The target is a STAS domain-containing protein from Nocardia terrae.

Target sequence: MKALVPIMITSRSARDQLSAAAISSNQPPRCAFTGELDICNCDSFRAQLSDSLPIGGALVVDLHAVTFFSLNALQVLLEVQRLAEVRQCDLMVVGSRCVDRVLDVTGAAAEFTLLHYIPN

Starting binder sequence: PTREELKAIYAQALRDAQEKFRPDLRPEDRQILEGEASSMLRYLAQQGVPADTIAELSQIKDAQIDEFFSQ

Folding the sequences together gives this model.
Amino acid sequence: MKALVPIMITSRSARDQLSAAAISSNQPPRCAFTGELDICNCDSFRAQLSDSLPIGGALVVDLHAVTFFSLNALQVLLEVQRLAEVRQCDLMVVGSRCVDRVLDVTGAAAEFTLLHYIPN
Amino acid sequence: PTREELKAIYAQALRDAQEKFRPDLRPEDRQILEGEASSMLRYLAQQGVPADTIAELSQIKDAQIDEFFSQ
């Protein structure tokens, strides 16, 4: 049975539409987090993302339920983005209100492919 | 570290955070910086820093954040 990849996520760019079409025959793995991502748990955050990151393909990092996003967690996400580039993996991030604000005010939003959360 | 060293370390860590935010952080976004600064205090408390020292660091936090938004 072939899984259909959701096409509509966040950005309206042609690149996002093309990416969805290119992977429509497979669903990327998803790694989800809840609550606060701060200095107290950043090592766990780093380890879980690094362990989930495939070679090639894509990974969705789902932060829609994150209620606090620290600079330490941002650094982890940036490190994982660099690793994803080395592994030729498309890293996609689902934000939340607090995550999106931190990305905006630090100027880091452009480093990521941002997706919107799509409720069931 | 001594109490005075810890105060200097905390103040510097908060300045470093402020610099990462400064180009785009607006008064309506104050809670982002306050959250960052408070999470640092929570971490220090978990590491065994005494409550009276935490209270002193919290006063430094309040003053430093007020100064950031007054400029």

Every structure and outcome here is a computed prediction, and none has been measured.

## Candidate 1

Can you say whether the binder mutation D29N raises binding?

Prediction: It doesn't; it lowers it sharply. In the starting design, our first baseline, binder D29 in helix 2 forms a salt bridge with target R101. Asparagine is similar in size but uncharged, and with it the binder has no reliable modelled position on the target. The charge appears to matter.

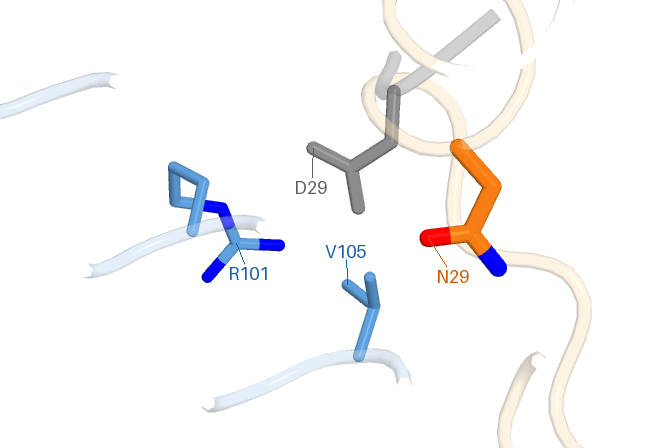
D29N, laid onto the baseline pose near target R101 and V105, with the old side chain gray, the new one orange and target residues blue. Dashes in these pictures mark polar contacts in a single prediction; the discussion ignores those that don't recur across predictions.

## Candidate 2

Do K20Q, F21W and D29S together help or hurt?

Prediction: They hurt badly. In binder helix 1, K20 rests against target L71, and F21 against target L71, V105 and T106. This candidate alters that largely hydrophobic contact and removes the charge facing target R101. No dependable complex emerges, and we cannot apportion the blame.

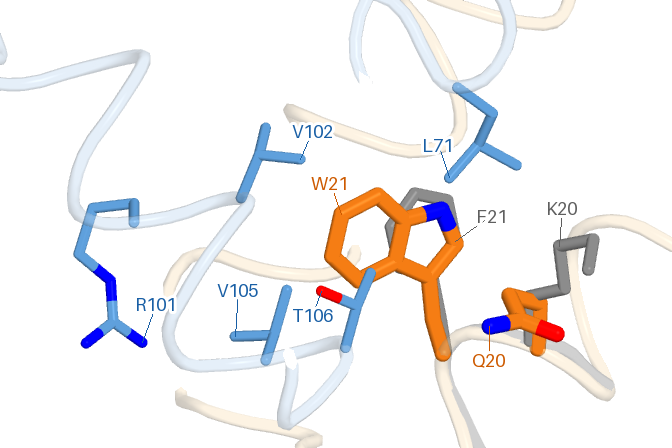
F21W and K20Q, laid onto the baseline pose near target L71, V105 and T106.

## Candidate 3

Does D24L impair binding to the target?

Prediction: Yes, severely. Binder D24 lies in the loop between helices 1 and 2 and has no consistent contact with the target, yet with leucine the docking becomes uncertain. Contacts don't explain this. Aspartate often stabilizes turns, so it may be shaping the loop.

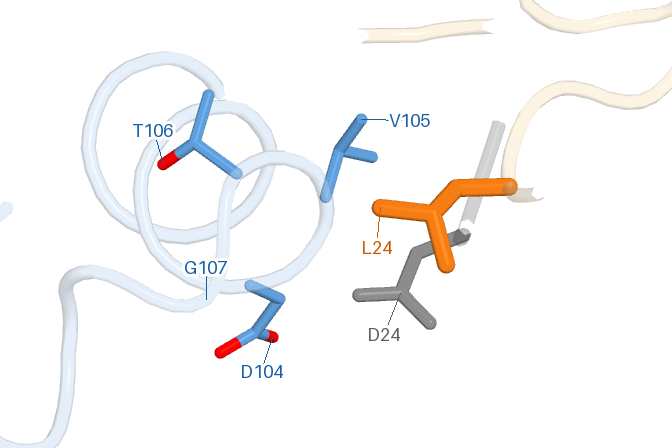
D24L near target D104, V105 and T106.

## Candidate 4

With S39I, would you expect a stronger or weaker binder?

Prediction: Weaker. Binder S39, in helix 2, lies against target F68, while the isoleucine meets target D38 instead. Binder D29 gains contact with target V105, but binder Y43 loses target C40. A branched hydrophobic group is probably a poor neighbor for aspartate, and its bulk may nudge the helix.

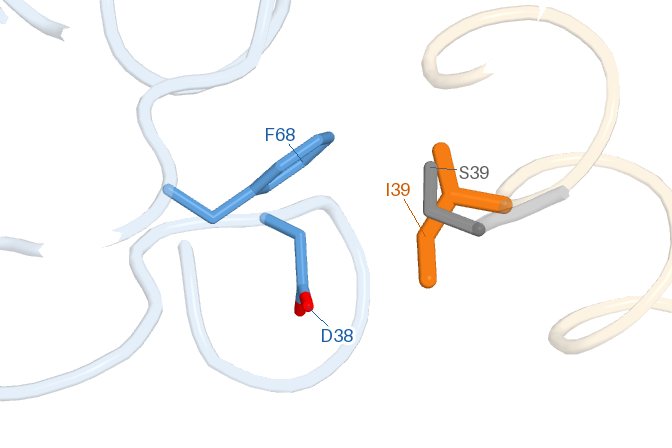
S39I with target D38 and F68.

## Candidate 5

Do D24E, L25N and Q46V leave the binder's affinity intact?

Prediction: No, affinity drops steeply. In the binder's loop, D24E lengthens the acid, and L25N puts a polar group where leucine covered target V105. Q46V changes a helix 2 residue that only grazes target C40. The complex can no longer be modelled with confidence. A disturbed loop is plausible, but no mutation is isolated.

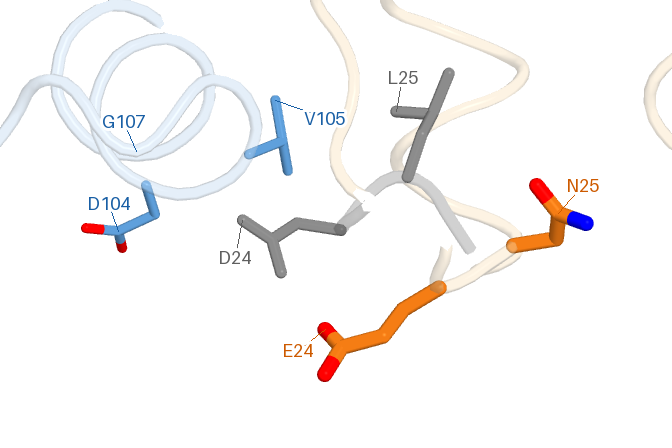
L25N and D24E, laid onto the baseline pose near target D104, V105 and G107.

## Candidate 6

Can you say whether G35K raises binding?

Prediction: It doesn't; binding is about flat. Binder G35, in helix 2, only brushes target F68. Lysine's long chain reaches that ring, but binder I32 loses contact with target V105. The gain and loss may cancel, and the starting design remains the baseline.

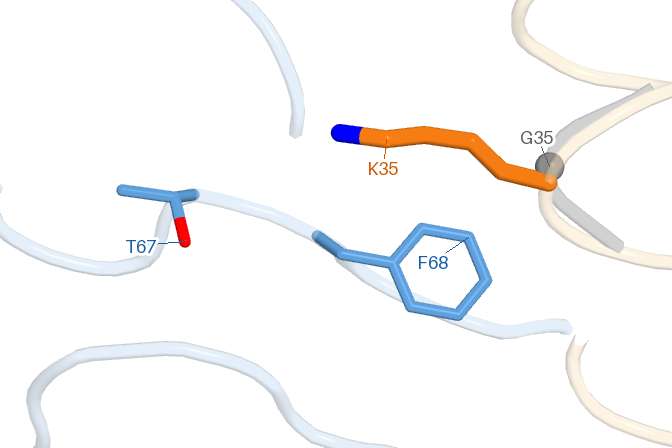
G35K with target T67 and F68.

## Candidate 7

Does D29H help or hurt?

Prediction: It hurts a great deal. Histidine can hydrogen bond, but lacks the negative charge that pairs binder D29 with target R101, and no convincing complex forms. Together with the asparagine result, this suggests that polarity alone is not enough here.

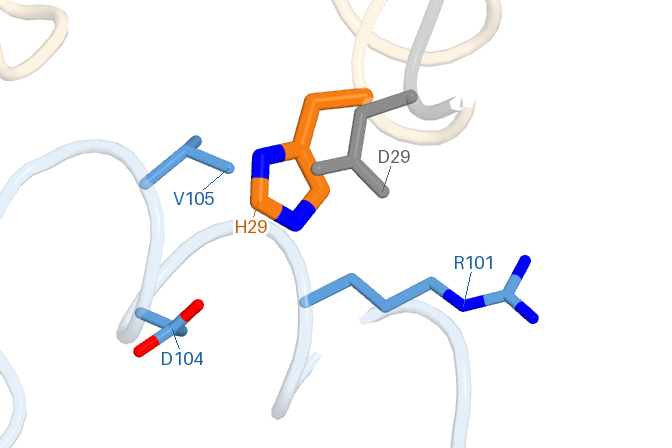
D29H near target R101, D104 and V105.

## Candidate 8

Does F21W alone impair binding?

Prediction: Yes, heavily. Binder F21 nestles among target L71, V105 and T106, whereas the tryptophan variant has no trustworthy placement. Both residues are aromatic, so the larger ring system may simply not fit. This mutation could by itself account for candidate 2.

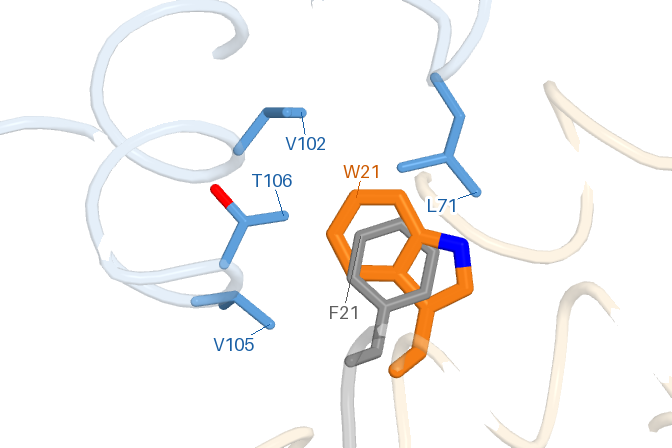
F21W near target L71, V102, V105 and T106.

## Candidate 9

With D24L, E36D and Q46R, would you expect a stronger or weaker binder?

Prediction: Much weaker. Binder E36, in helix 2, lies against target S70 and L71 and hydrogen bonds to the L71 backbone, which a shorter aspartate might not reach. Q46R adds charge near target C40. The binding mode becomes unclear, but D24L does that alone, so we learn little about the other mutations.

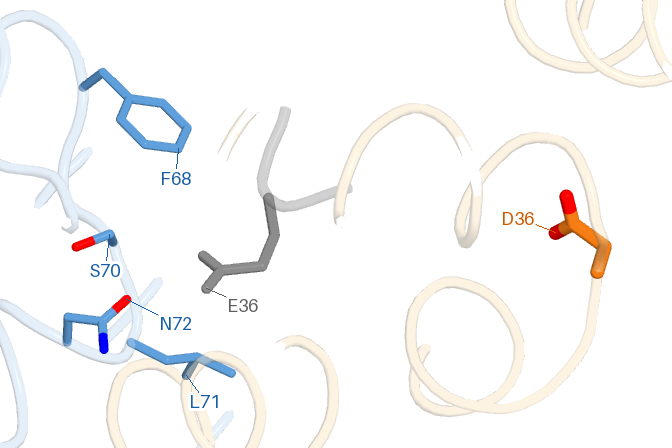
E36D, laid onto the baseline pose near target F68, S70, L71 and N72.

## Candidate 10

Does K20L leave the binder's affinity intact?

Prediction: No, affinity actually increases. Both lysine and leucine at binder position 20 touch target L71, but leucine is uncharged and probably the better partner for that hydrophobic side chain.

The interface also rearranges. Binder F21 gives up target L71 and T106 while keeping V105, and binder L25 leaves target V105. In exchange, binder D24 gains a salt bridge and a backbone hydrogen bond with target R101, and binder R26 settles against that same arginine. Either the local match or this shift could supply the gain. K20L enters the baseline.

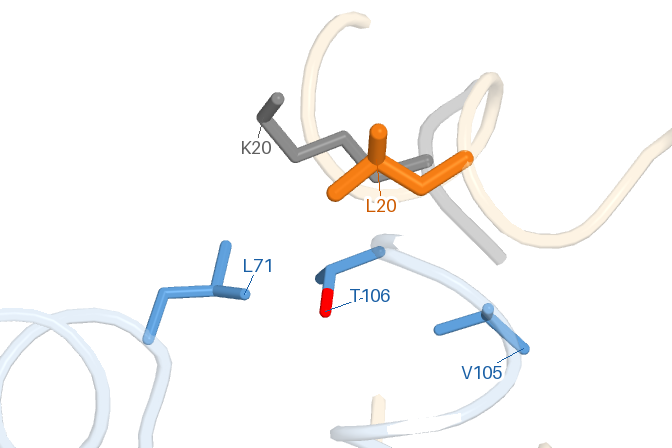
K20L with target L71, V105 and T106, the old binder laid onto the new pose.

## Candidate 11

Can you say whether F21L, G35A and Y43F together raise binding?

Prediction: They don't; they lower it greatly. F21L removes the binder's ring from target V105, G35A adds a methyl near target F68, and Y43F strips the hydroxyl from the helix 2 residue touching target I39. Each looks conservative, yet together they leave the docking unresolved. Which one matters is unknown.

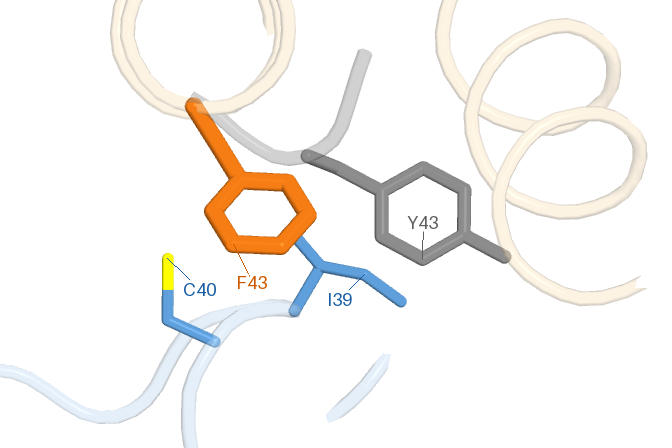
Y43F near target I39 and C40.

## Candidate 12

Does S38D help or hurt?

Prediction: It hurts considerably. Neither serine nor aspartate at binder position 38, in helix 2, keeps hold of the target. Even so, binder D24 and R26 lose target R101, while binder F21 and L25 regain their starting contacts. The effect seems indirect, perhaps because aspartate suits the middle of a helix poorly or is repelled by the target's acidic loop.

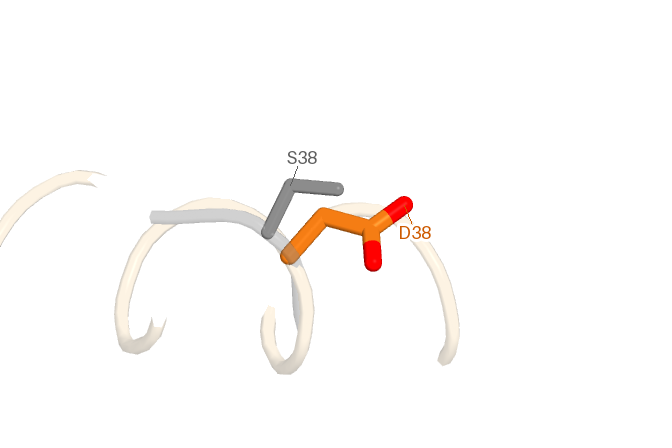
S38D, with no target residue close enough to draw.

## Candidate 13

Do L25F, R26Q and R42L impair binding?

Prediction: Yes, drastically. In the binder's loop, L25 skims target R101, and R26 lies against it despite their like charges. In helix 2, binder R42 forms a salt bridge with target D38 in this baseline. No credible complex survives. Leucine cannot make that bridge, which may outweigh any repulsion relieved by R26Q, though the loop mutations could also be responsible.

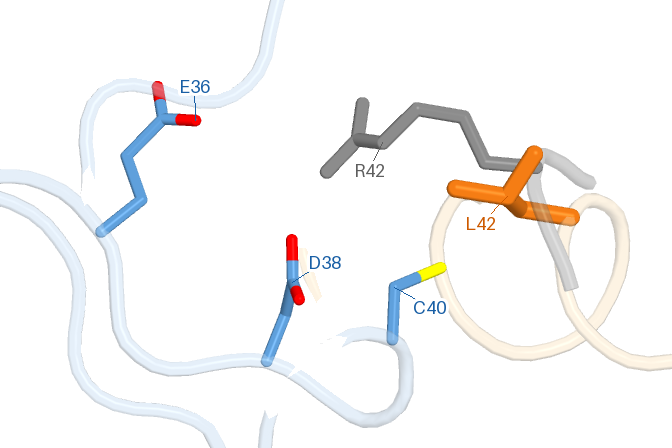
R42L near target E36, D38 and C40.

## Candidate 14

With F21W, G35K and E36V, would you expect a stronger or weaker binder?

Prediction: Far weaker. The binder's placement is again doubtful. Valine cannot reproduce the side-chain hydrogen bonding of binder E36 at the target L71 backbone, and tryptophan may crowd target V105. On the starting design F21W alone was very damaging and G35K neutral, so the cost of E36V remains open.

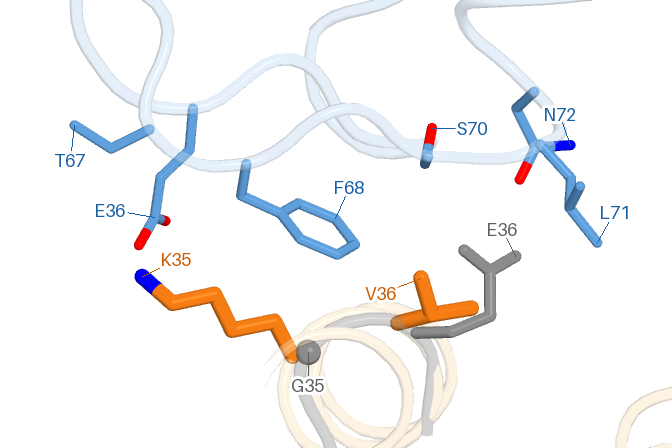
E36V and G35K, laid onto the baseline pose near target E36, F68, S70 and L71.

## Candidate 15

Does L6I leave the binder's affinity intact?

Prediction: No, affinity drops. Binder position 6, in helix 1, makes no regular target contact with either residue. Yet binder D24 loses its salt bridge to target R101 and binder R26 leaves that arginine, while binder F21 returns to target L71 and binder L25 to target V105. Isoleucine's different branching may alter how the binder's helices fit together.

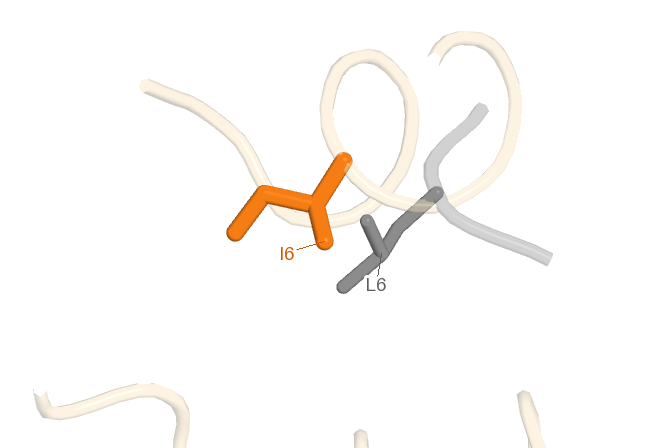
L6I, with no target residue close enough to draw.

## Candidate 16

Can you say whether A17P raises binding?

Prediction: It doesn't; it lowers it substantially. Alanine and proline at binder position 17 both make only glancing contact with target L71, but the salt bridge from binder D24 to target R101 disappears. Proline lacks the backbone NH a helix needs, so it probably distorts helix 1 just ahead of binder L20, F21 and the loop.

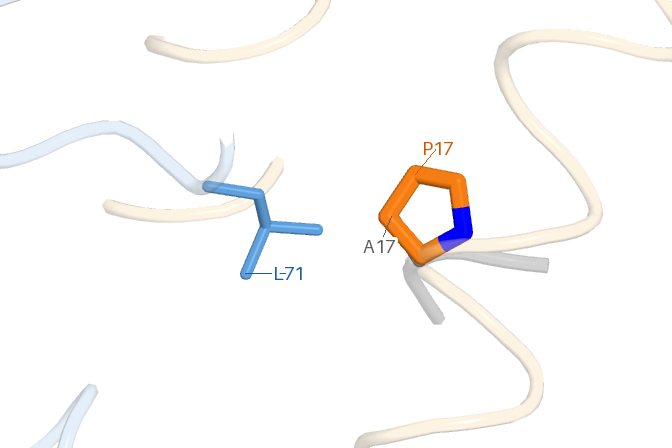
A17P with target L71.

## Candidate 17

Does L41V help or hurt?

Prediction: It helps. Binder position 41, in helix 2, has no lasting contact with the target before or after, and no contacts are gained or lost elsewhere, so they offer no explanation. The smaller side chain may let the binder's helices settle more favorably. L41V joins K20L in the baseline.

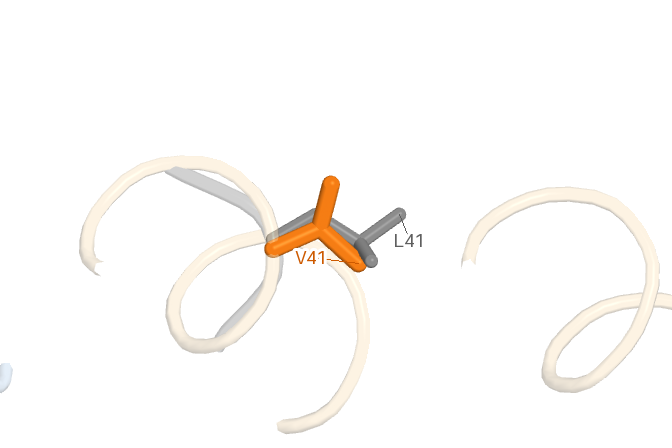
L41V, with no target residue close enough to draw.

## Candidate 18

Do Q31E, I32Y and G35K impair binding?

Prediction: No, they improve it. All lie in binder helix 2. Binder I32 touched target R101, whereas the tyrosine lies against target F68, F69 and V102 and hydrogen bonds to the backbone of target F69 and L71. An aromatic ring with a polar tip seems well suited to hydrophobic side chains bordered by exposed backbone.

Binder K35 leans on target F68 and forms a salt bridge with target E36. The binder's own E36 stops resting against target L71 but keeps its hydrogen bond, and binder position 31 stays out of steady contact. Since G35K alone was neutral on the starting design, tyrosine is a tempting explanation, but it is never tested separately. All three mutations enter the baseline.

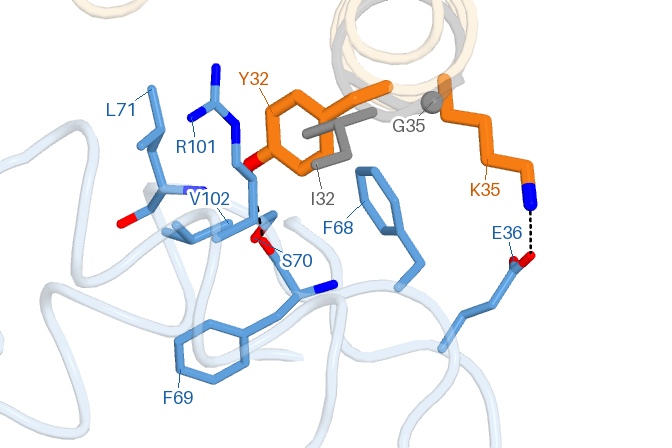
I32Y and G35K with target E36, F68, F69, L71 and V102.

## Candidate 19

With L20G, L25I and S39A, would you expect a stronger or weaker binder?

Prediction: Weaker by a wide margin. Glycine at binder position 20 loses target L71 and only grazes target V105, and isoleucine at 25 loses the faint contact with target R101. Alanine at 39 still meets target D38, as serine does in this baseline. Binder E36 gains a hydrogen bond to target S70, while binder R42 leaves target C40. Trading a hydrophobic contact for helix-loosening glycine is a likely cause, though it is not isolated.

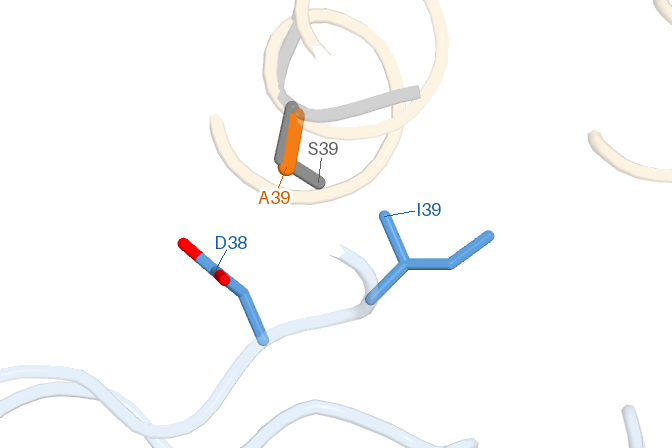
S39A with target D38 and I39, the old binder laid onto the new pose.

## What this target wants

Candidate 18 is the best design overall. It carries K20L, Q31E, I32Y, G35K and L41V, and is predicted to bind far better than the start, with a confidently modelled interface.

Final binder sequence: PTREELKAIYAQALRDAQELFRPDLRPEDREYLEKEASSMVRYLAQQGVPADTIAELSQIKDAQIDEFFSQ

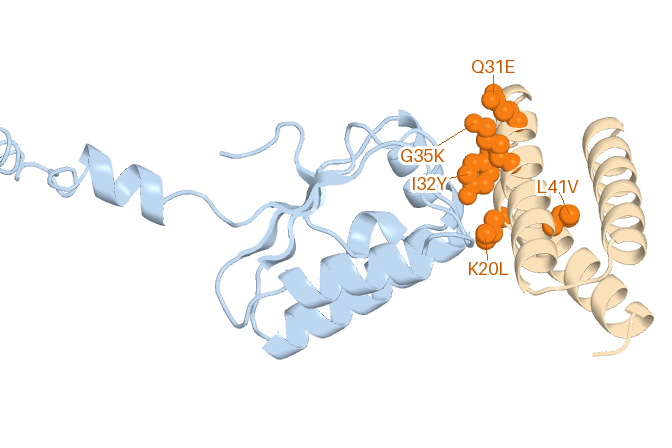
The final complex, with the target pale blue, the binder pale orange and the side chains that differ from the start as orange spheres.

The predictions favor hydrophobic cover for target L71 and V105, from leucine at binder position 20 and phenylalanine at 21. They also favor negative charge around target R101, from aspartates at binder positions 24 and 29.

Along binder helix 2, the favored design has tyrosine at 32 and glutamate at 36 hydrogen bonding to the target backbone, with the tyrosine ring against target F68, F69 and V102. Binder K35 and R42 pair with target E36 and D38, a small serine sits at binder position 39, and binder Y43 covers target I39 and C40. Apart from serine 39, the evidence for these comes mainly from modelled contacts and combined mutations.

The predictions disfavor removing the charge at binder position 29, leucine at 24, tryptophan at 21, isoleucine at 39 and proline at 17. Away from direct contact, they favor valine at binder position 41 and disfavor isoleucine at 6 and aspartate at 38, probably through the way these residues shape the binder itself.